The target is human acetyl-coenzyme A thioesterase (ACOT12): CIHWDISKQASLSDSNVEALKKLAAKRGWEVTSTVEKIKIYTLEEHDVLSVWVEKHVGSPAHLAYRLLSDFTKRPLWDPHFVSCEVIDWVSEDDQLYHITCPILNDDKPKDLVVLVSRRKPLKDGNTYTVAVKSVILPSVPPSPQYIRSEIICAGFLIHAIDSNSCIVSYFNHMSASILPYFAGNLGGWSKSIEETAASCIQFLENPPDD

The starting nanobody, numbered sequentially rather than by an antibody scheme: QVQLVESGGGLVQAGGSLRLSCAASGFTFSSYAMAWFRRAPGKEREFVAAISWRGGSTFYTDSVKGRFTISRDHAKNTVSLQMNSLRPEDTAVYYCAAMTRKSYYRSEEEYDYWGQGTRVTVSA

A model of the two together, with the target as the first chain:
């Protein structure tokens, strides 16, 4: 896990975005589920399970990007998030968040401190990026109410198709700590991922009236 | 108490059309995704169509795409299935089902509430 250092903000932001792009570009992704507008891929590496959820969304890409970049809205559609609060507006395109998650199997709830880095497409490109990575932030140390957890690399690549539709790809490079619960028999887990993806589609196509 | 009541079933000739309706009560309709499942004689219940909780997304099993249209009416708390170009293999009991706003819409065990079903028979 990377220590947050304001003097290295630009390089940490770029590294966050590049890690997501590298994850997406890996070889060996295998389809494990295909339902209507949702396709799920997994990639097993030595001690890590990575997930790619591809969703076809009837919403403009720039709107999906704006909605998914704002993690304060994440709990409206993602049941894995209880709260998402901004710790710091580091730059226009980078924010630090504190995230809390629901209790699972009578364990303490988990929390996260993450850097969210976003990028609009360059010039003639059509892909928006929202990258997420855990950082160590001394001003927000682990607390006894939560198990401080880690996101190695996660986020969204949002590909415009036309003015009213896009493909939203969610990636998550899961830590080894959750791999034993999902490796080998992912049936129930796959259903949870599909449910979350369907909720994401509903949210992006029917955003709150703000 | 939650109720889902289907109506609109009946006998129809192949190539014909039928519109099923499901009236919902006893829960906050706008917070639920809605679906239709069907059970053909001698088969397990299978997914037909689903609609998101706000109606912005629809999902269909492959065999009914282009022929069936699911819709919902928040003012009347109803979900409907317009079935066109009906075939004998569409013969089944059709069930209305509801689940909370998050779900794997194809799996019947994810649905919280079920109607009693309405019979559709399509003659050759």
């Amino acid at each position: 896990c990377i220590h947050w250092d304001i003097s290295k903000q630009a390089s940490l932001s770029d590294s966050n975005v590049e890690a997501l792009k590298k994850l997406a570009a890996k070889r060996g992704w295998e389809v494990t589920s295909t339902v209507e507008k949702i396709k799920i891929y997994t990639l097993e590496e030595h001690d890590v399970l990575s997930v790619w959820v591809e969703k076809h969304v009837g919403s403009p890409a720039h709107l999906a990007y704006r909605l998914l970049s704002d993690f304060t809205k994440r709990p409206l559609w993602d049941p894995h998030f209880v709260s998402c609060e901004v710790i710091d507006w580091v730059s226009e395109d980078d924010q630090l968040y504190h995230i809390t998650c629901p209790i699972l199997n009578d364990d303490k709830p988990k929390d996260l401190v993450v850097l969210v880095s976003r990028r609009k497409p360059l010039k003639d490109g059509n892909t928006y990026t929202v990258a997420v990575k855990s950082v160590i932030l001394p001003s927000v140390p682990p607390s006894p109410q939560y198990i401080r957890s880690e996101i190695i690399c996660a986020g969204f690549l949002i590909h415009a198709i036309d003015s009213n539709s896009c493909i939203v790809s969610y990636f998550n490079h899961m830590s080894a700590s959750i791999l034993p619960y999902f490796a080998g028999n992912l049936g129930g887990w796959s259903k949870s991922i599909e449910e979350t993806a369907a909720s994401c589609i509903q949210f992006l196509e029917n955003p709150p009236d703000d | 108490q939650v109720q889902l009541v289907e109506s609109g079933g009946g006998l129809v000739q192949a190539g014909g059309s039928l519109r099923l309706s499901c009236a919902a009560s006893g829960f906050t309709f706008s917070s639920y995704a809605m679906a239709w499942f069907r059970r053909a004689p001698g088969k397990e219940r299978e997914f037909v169509a689903a609609i998101s909780w706000r109606g912005g997304s629809t999902f269909y099993t492959d065999s009914v795409k282009g022929r069936f249209t699911i819709s919902r009416d928040h003012a009347k708390n109803t979900v409907s299935l317009q079935m066109n170009s009906l075939r004998p293999e569409d013969t089944a009991v059709y069930y209305c089902a509801a689940m909370t706003r998050k779900s794997y819409y194809r799996s019947e065990e994810e649905y919280d509430y079920w109607g009693q079903g309405t019979r559709v028979t399509v003659s050759a």

All structures and binding effects here are computed predictions, not measurements.

Q: The starting nanobody has no reliable pose, so G56 in CDR2 and S107 in CDR3 have no assignable contacts. Which way does predicted affinity move with G56Y and S107D?

A: Nowhere; it stays equally poor. The added ring and negative charge still yield no convincing pose, and the starting design remains the incumbent.

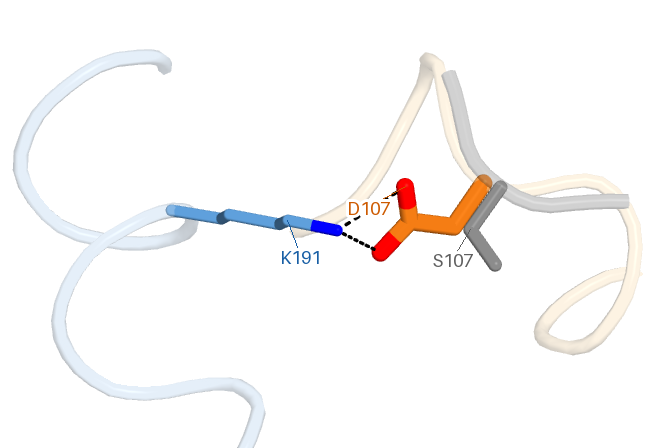
S107D near target K191, with the old binder laid onto the new pose, the old side chain gray, the new one orange and the target residue blue. Dashes in these pictures mark polar contacts in a single prediction; the description keeps to bonds found in a majority of the models.

Q: Evaluate G56S in CDR2 with S107Y and E108P in CDR3, again without starting contacts to go on: a better, worse or equivalent predicted binder?

A: Far better, and the new incumbent. A pose emerges in which binder S56 hydrogen-bonds to target D88 and binder Y107 rests against target R66, while binder P108 makes no lasting contact. A small hydroxyl suits a carboxylate, and an aromatic ring can lie along an arginine, so both contacts may contribute.

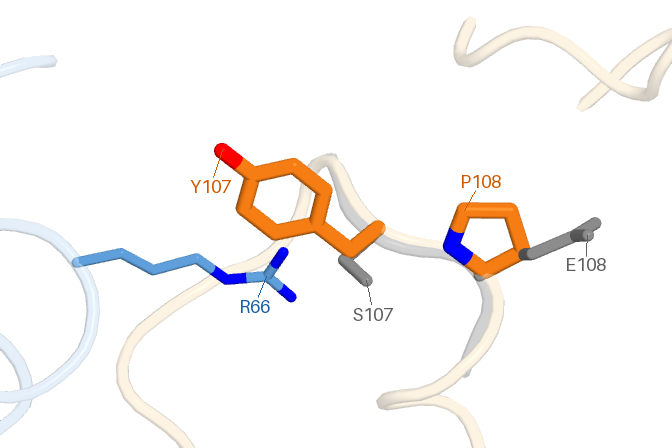
S107Y and E108P with target R66, the old binder laid onto the new pose.

Q: Binder S57 in CDR2 hydrogen-bonds to the backbone of target W89, while binder S31 in CDR1 and P108 have no steady partners. Do S31D, S57T and P108E do anything to predicted binding?

A: Yes, they weaken it, and the incumbent stays. Binder T57 keeps the backbone bond, D31 and E108 remain unengaged, and Y104 even gains packing and a hydrogen bond with target R118. The contacts do not explain the loss.

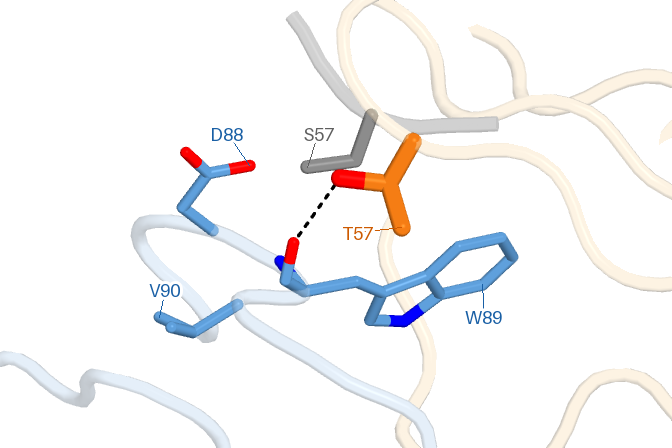
S57T beside target D88, W89 and V90.

Q: Binder S56 bonds to target D88, binder M99 in CDR3 lies against target W89, and binder P108 has no partner. If I introduce S56G, M99L and P108E, does predicted binding go down?

A: Yes, it drops sharply, and the variant is discarded. No dependable pose remains. Glycine removes the bonding hydroxyl, and branched leucine may fit the tryptophan less well than flexible methionine; either could be responsible.

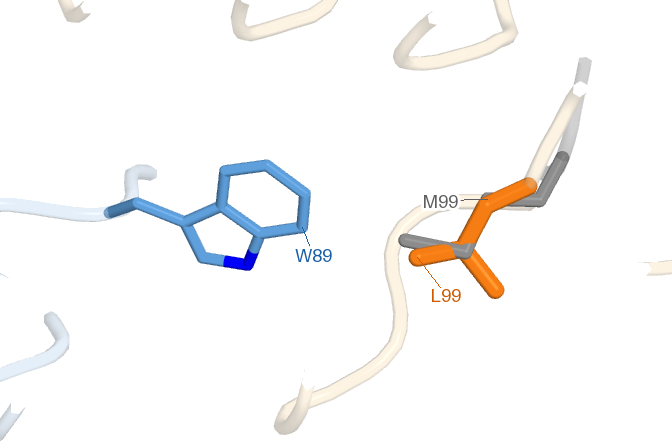
M99L beside target W89.

Q: Binder P108 makes no stable contact with the target. Which way does predicted affinity move with P108E alone?

A: Essentially nowhere, so the incumbent keeps its proline. Binder E108 also finds no partner, although Y104 now leans on target R118. This suggests that G56S, S107Y or both produce the earlier gain, and that the two preceding losses involve the mutations accompanying P108E.

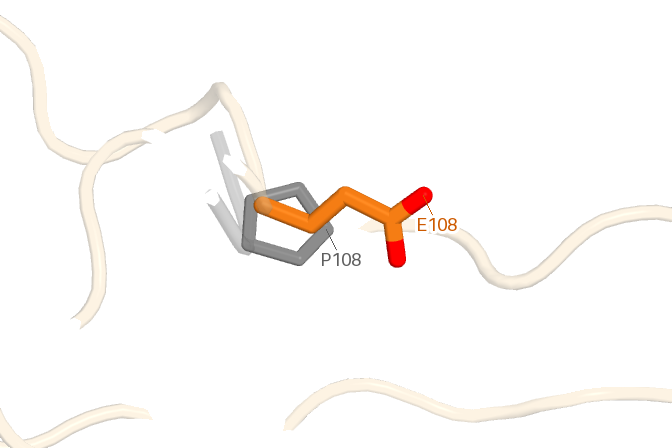
P108E, with no target residue close enough to draw.

Q: In CDR3, binder R101 grazes target T72 and V86, binder K102 bonds through its backbone to target W89, and binder P108 is unengaged. Evaluate R101K, K102R and P108E: better, worse or equivalent?

A: A slightly better predicted binder, and all three mutations carry forward. Their own contacts are unchanged, but binder S103 trades a hydrogen bond to target D70 for one to R118. Binder Y104 settles against target R118, and binder Y105 switches from hydrogen bonding to packing with target E92. A subtle adjustment of the loop may account for the small gain.

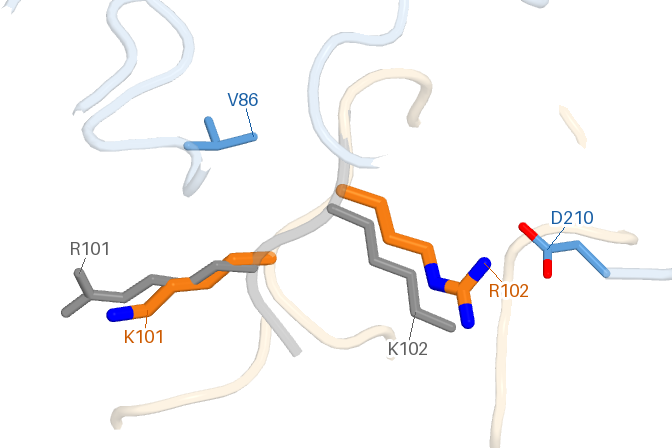
K102R and R101K with target V86 and D210.

Q: Binder K101 brushes target T72 and V86. Further along CDR3, S103 touches target D70 and hydrogen-bonds to Q95, Y97 and R118, while binder E110 forms a salt bridge with target R66. Do K101L, S103N and E110R affect predicted binding at all?

A: Yes, they weaken it greatly, and none is kept. The pose becomes unreliable. Asparagine may not fit the serine's close polar network, and arginine at 110 would probably repel target R66, but neither effect is separated from the loss of the lysine.

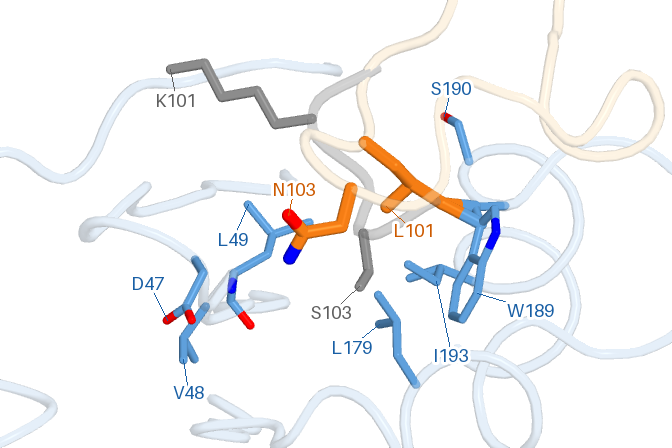
S103N and K101L, with the old binder laid onto the new pose and target residues including D47, L49, W189 and I193.

Q: Neither binder S31 in CDR1 nor T100 in CDR3 consistently touches the target. If I introduce S31D and T100P, does predicted binding go down?

A: Yes, it drops, and the incumbent stands. Neither new residue engages the target, while binder Y105 returns from packing to hydrogen bonding with target E92. An indirect effect on loop shape is possible, but the contacts offer no clear cause.

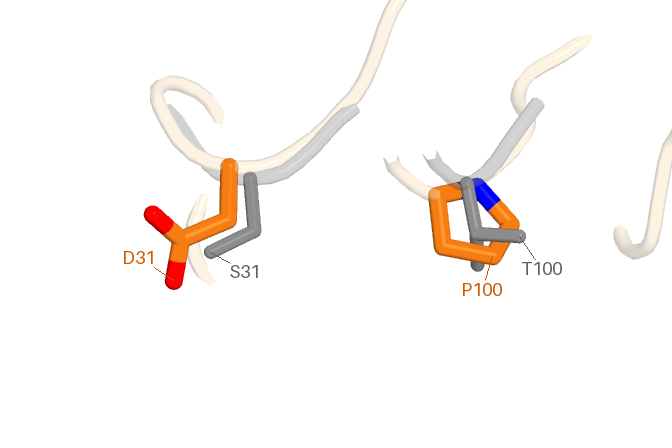
S31D and T100P, with no target residue near enough to draw.

Q: Binder S31 has no partner, K101 skims target T72 and V86, and binder R102 bonds through its backbone to target W89. Which way does predicted affinity move with S31D, K101R and R102K?

A: It stays about level, leaving the incumbent in place. The contacts persist, as expected for a glancing touch and a backbone bond. Lysine and arginine seem nearly interchangeable here, so the earlier slight gain deserves little weight.

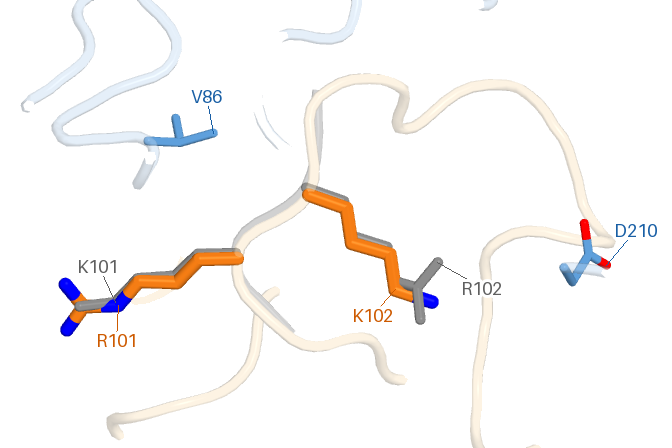
R102K and K101R with target V86 and D210.

Q: Binder S52 in CDR2 sits against target W89, binder R102 makes its backbone bond to that tryptophan, and binder T100 has no steady contact. Evaluate S52N, T100P and R102K: better, worse or equivalent?

A: A better predicted binder, which becomes the incumbent. Binder N52 keeps the packing and adds a hydrogen bond to target D88; binder K102 keeps the backbone bond, and P100 stays unengaged. Binder W53 and F59 gain packing against target D88 and V90, respectively, while binder S56 and S57 lose their hydrogen bonds. Binder S103 exchanges a bond to target Q95 for one to D70.

The longer amide plausibly reaches the aspartate and reseats CDR2, though S52N is not tested alone. T100P now appears in both a loss and a gain, so its effect may depend on context.

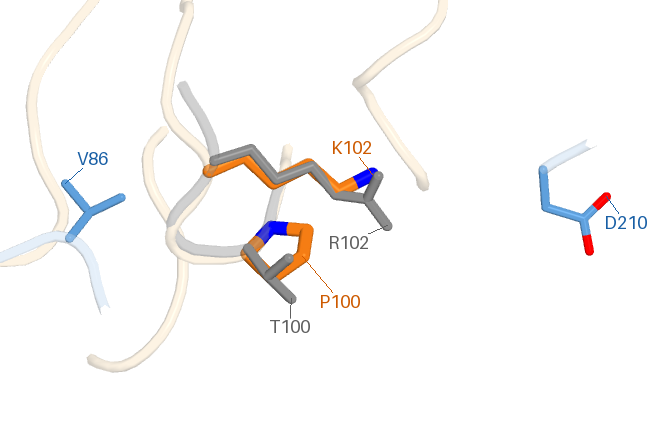
R102K and T100P with target V86 and D210.

Q: Binder A50 in CDR2 just reaches target W89, binder K101 grazes target V86, and binder S31 is unengaged. Do S31D, A50T and K101R do anything to predicted binding?

A: Yes, they weaken it, and are dropped. Binder T50 presses against target W89, and binder S57 bonds to target D88 and the W89 backbone. However, the newly gained contacts of binder W53, F59 and S103 disappear, and binder K102 approaches the like charge of target K73. The bulkier threonine may nudge the loops out of a better arrangement.

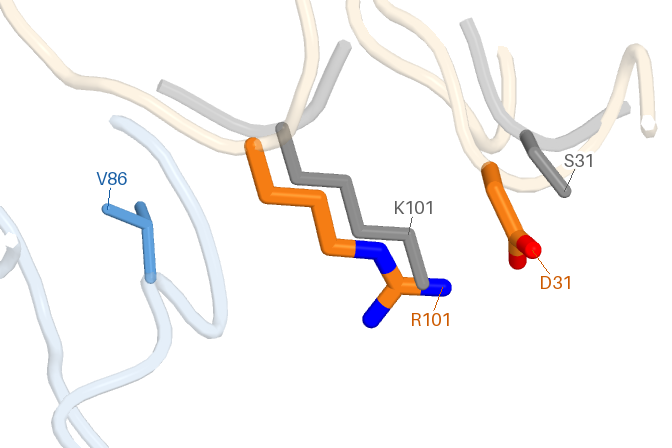
K101R and S31D with target V86.

Q: Binder Y105 in CDR3 lies against target W89, S91 and E92 and hydrogen-bonds to the E92 backbone. Binder S57 brushes target D88 and W89, while binder S31 has no partner. If I introduce S31D, S57Q and Y105W, does predicted binding go down?

A: Yes, steeply, so the incumbent stays. Binder Q57 keeps the light contacts, but W105 loses the hydrogen bond and the packing against target S91. Binder A50 and S103 gain contacts, yet those recently acquired by W53, F59 and S103 vanish again. Tryptophan is larger than tyrosine and lacks its hydroxyl, a plausible cause, although the other mutations may contribute.

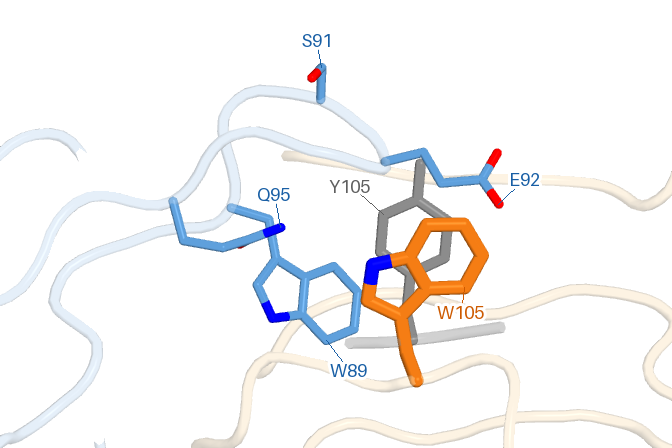
Y105W among target W89, S91, E92 and Q95.

Q: In CDR3, binder Y104 nestles against target S69, D70, Q95 and R118, bonding to the S69 backbone, and binder E109 forms a salt bridge with target R66. Which way does predicted affinity move with Y104W and E109S?

A: Far downward, and neither is kept. Binder W104 retains its contacts and also reaches target E92, D93 and D94. Binder S109 hydrogen-bonds to target R66 and touches D210. Meanwhile, binder N52 and K102 lose their holds on target W89, and binder S103 stops packing against target D70. The lost charge pair, displacement by the larger ring, or both probably outweigh the added contacts.

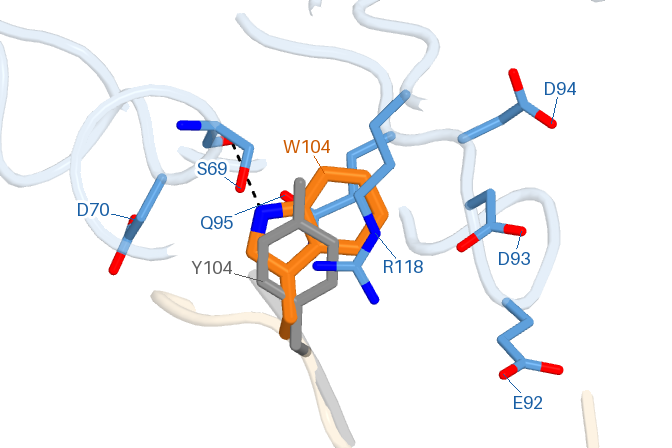
Y104W among target S69, D70, E92, D93, D94, Q95 and R118.

Q: Binder S57 lightly touches target D88 and W89, binder K101 skims target V86, and binder S31 remains unengaged. Evaluate S31D, S57N and K101R: better, worse or equivalent?

A: About equivalent in predicted binding, so the incumbent holds. Binder N57 gains a hydrogen bond to the target W89 backbone without evident benefit, and contacts at the other two positions are unchanged. Since S31D and K101R are tolerated here, A50T becomes the likelier cause of the loss when it accompanies them.

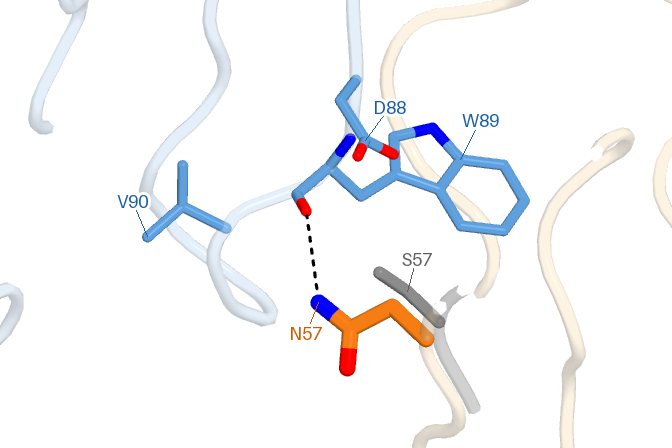
S57N beside target D88, W89 and V90.

The best design overall carries S52N, G56S, T100P, R101K and S107Y: QVQLVESGGGLVQAGGSLRLSCAASGFTFSSYAMAWFRRAPGKEREFVAAINWRGSSTFYTDSVKGRFTISRDHAKNTVSLQMNSLRPEDTAVYYCAAMPKKSYYRYEEEYDYWGQGTRVTVSA

It is predicted to bind far better than the start, with moderate confidence in the interface.

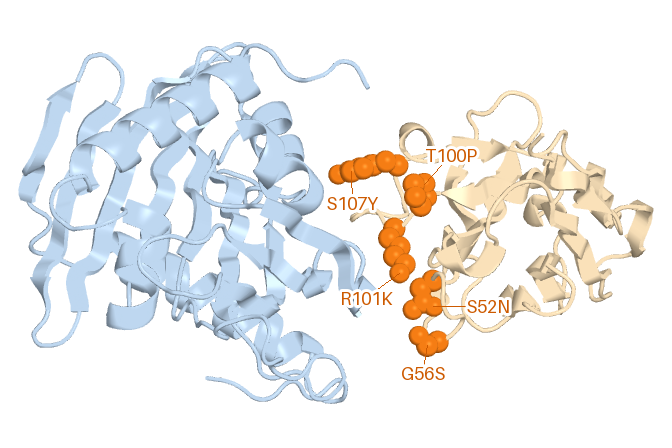
The final complex, with the target pale blue, the binder pale orange and side chains that differ from the start as orange spheres.

Q: What does this target want from a binder?

A: The predictions favor surrounding target W89, on a strand, with binder A33, N52, W53, F59, M99 and Y105, supported by backbone bonds from K102 and S103. Neighboring target D88 suits hydrogen-bond donors and positive charge, supplied by binder N52 and R54, while target E92 pairs with binder R106.

In CDR3, they favor a small hydroxyl at 103 for target D70 and Y97, and tyrosines at 104 and 105 that both pack and bond to the target backbone. Target R66, on a helix, suits an aromatic ring at binder position 107 and acids at 109 and 110. Binder positions 101 and 102 accept lysine or arginine, and 108 accepts proline or glutamate.

The predictions argue against enlarging binder residues 50 and 103 through 105, removing either acid facing target R66, or combining glycine at 56 with leucine at 99, though each warning comes from mutations made together. Extra contacts appear to be a poor trade when they disturb the fit around target D88 and W89.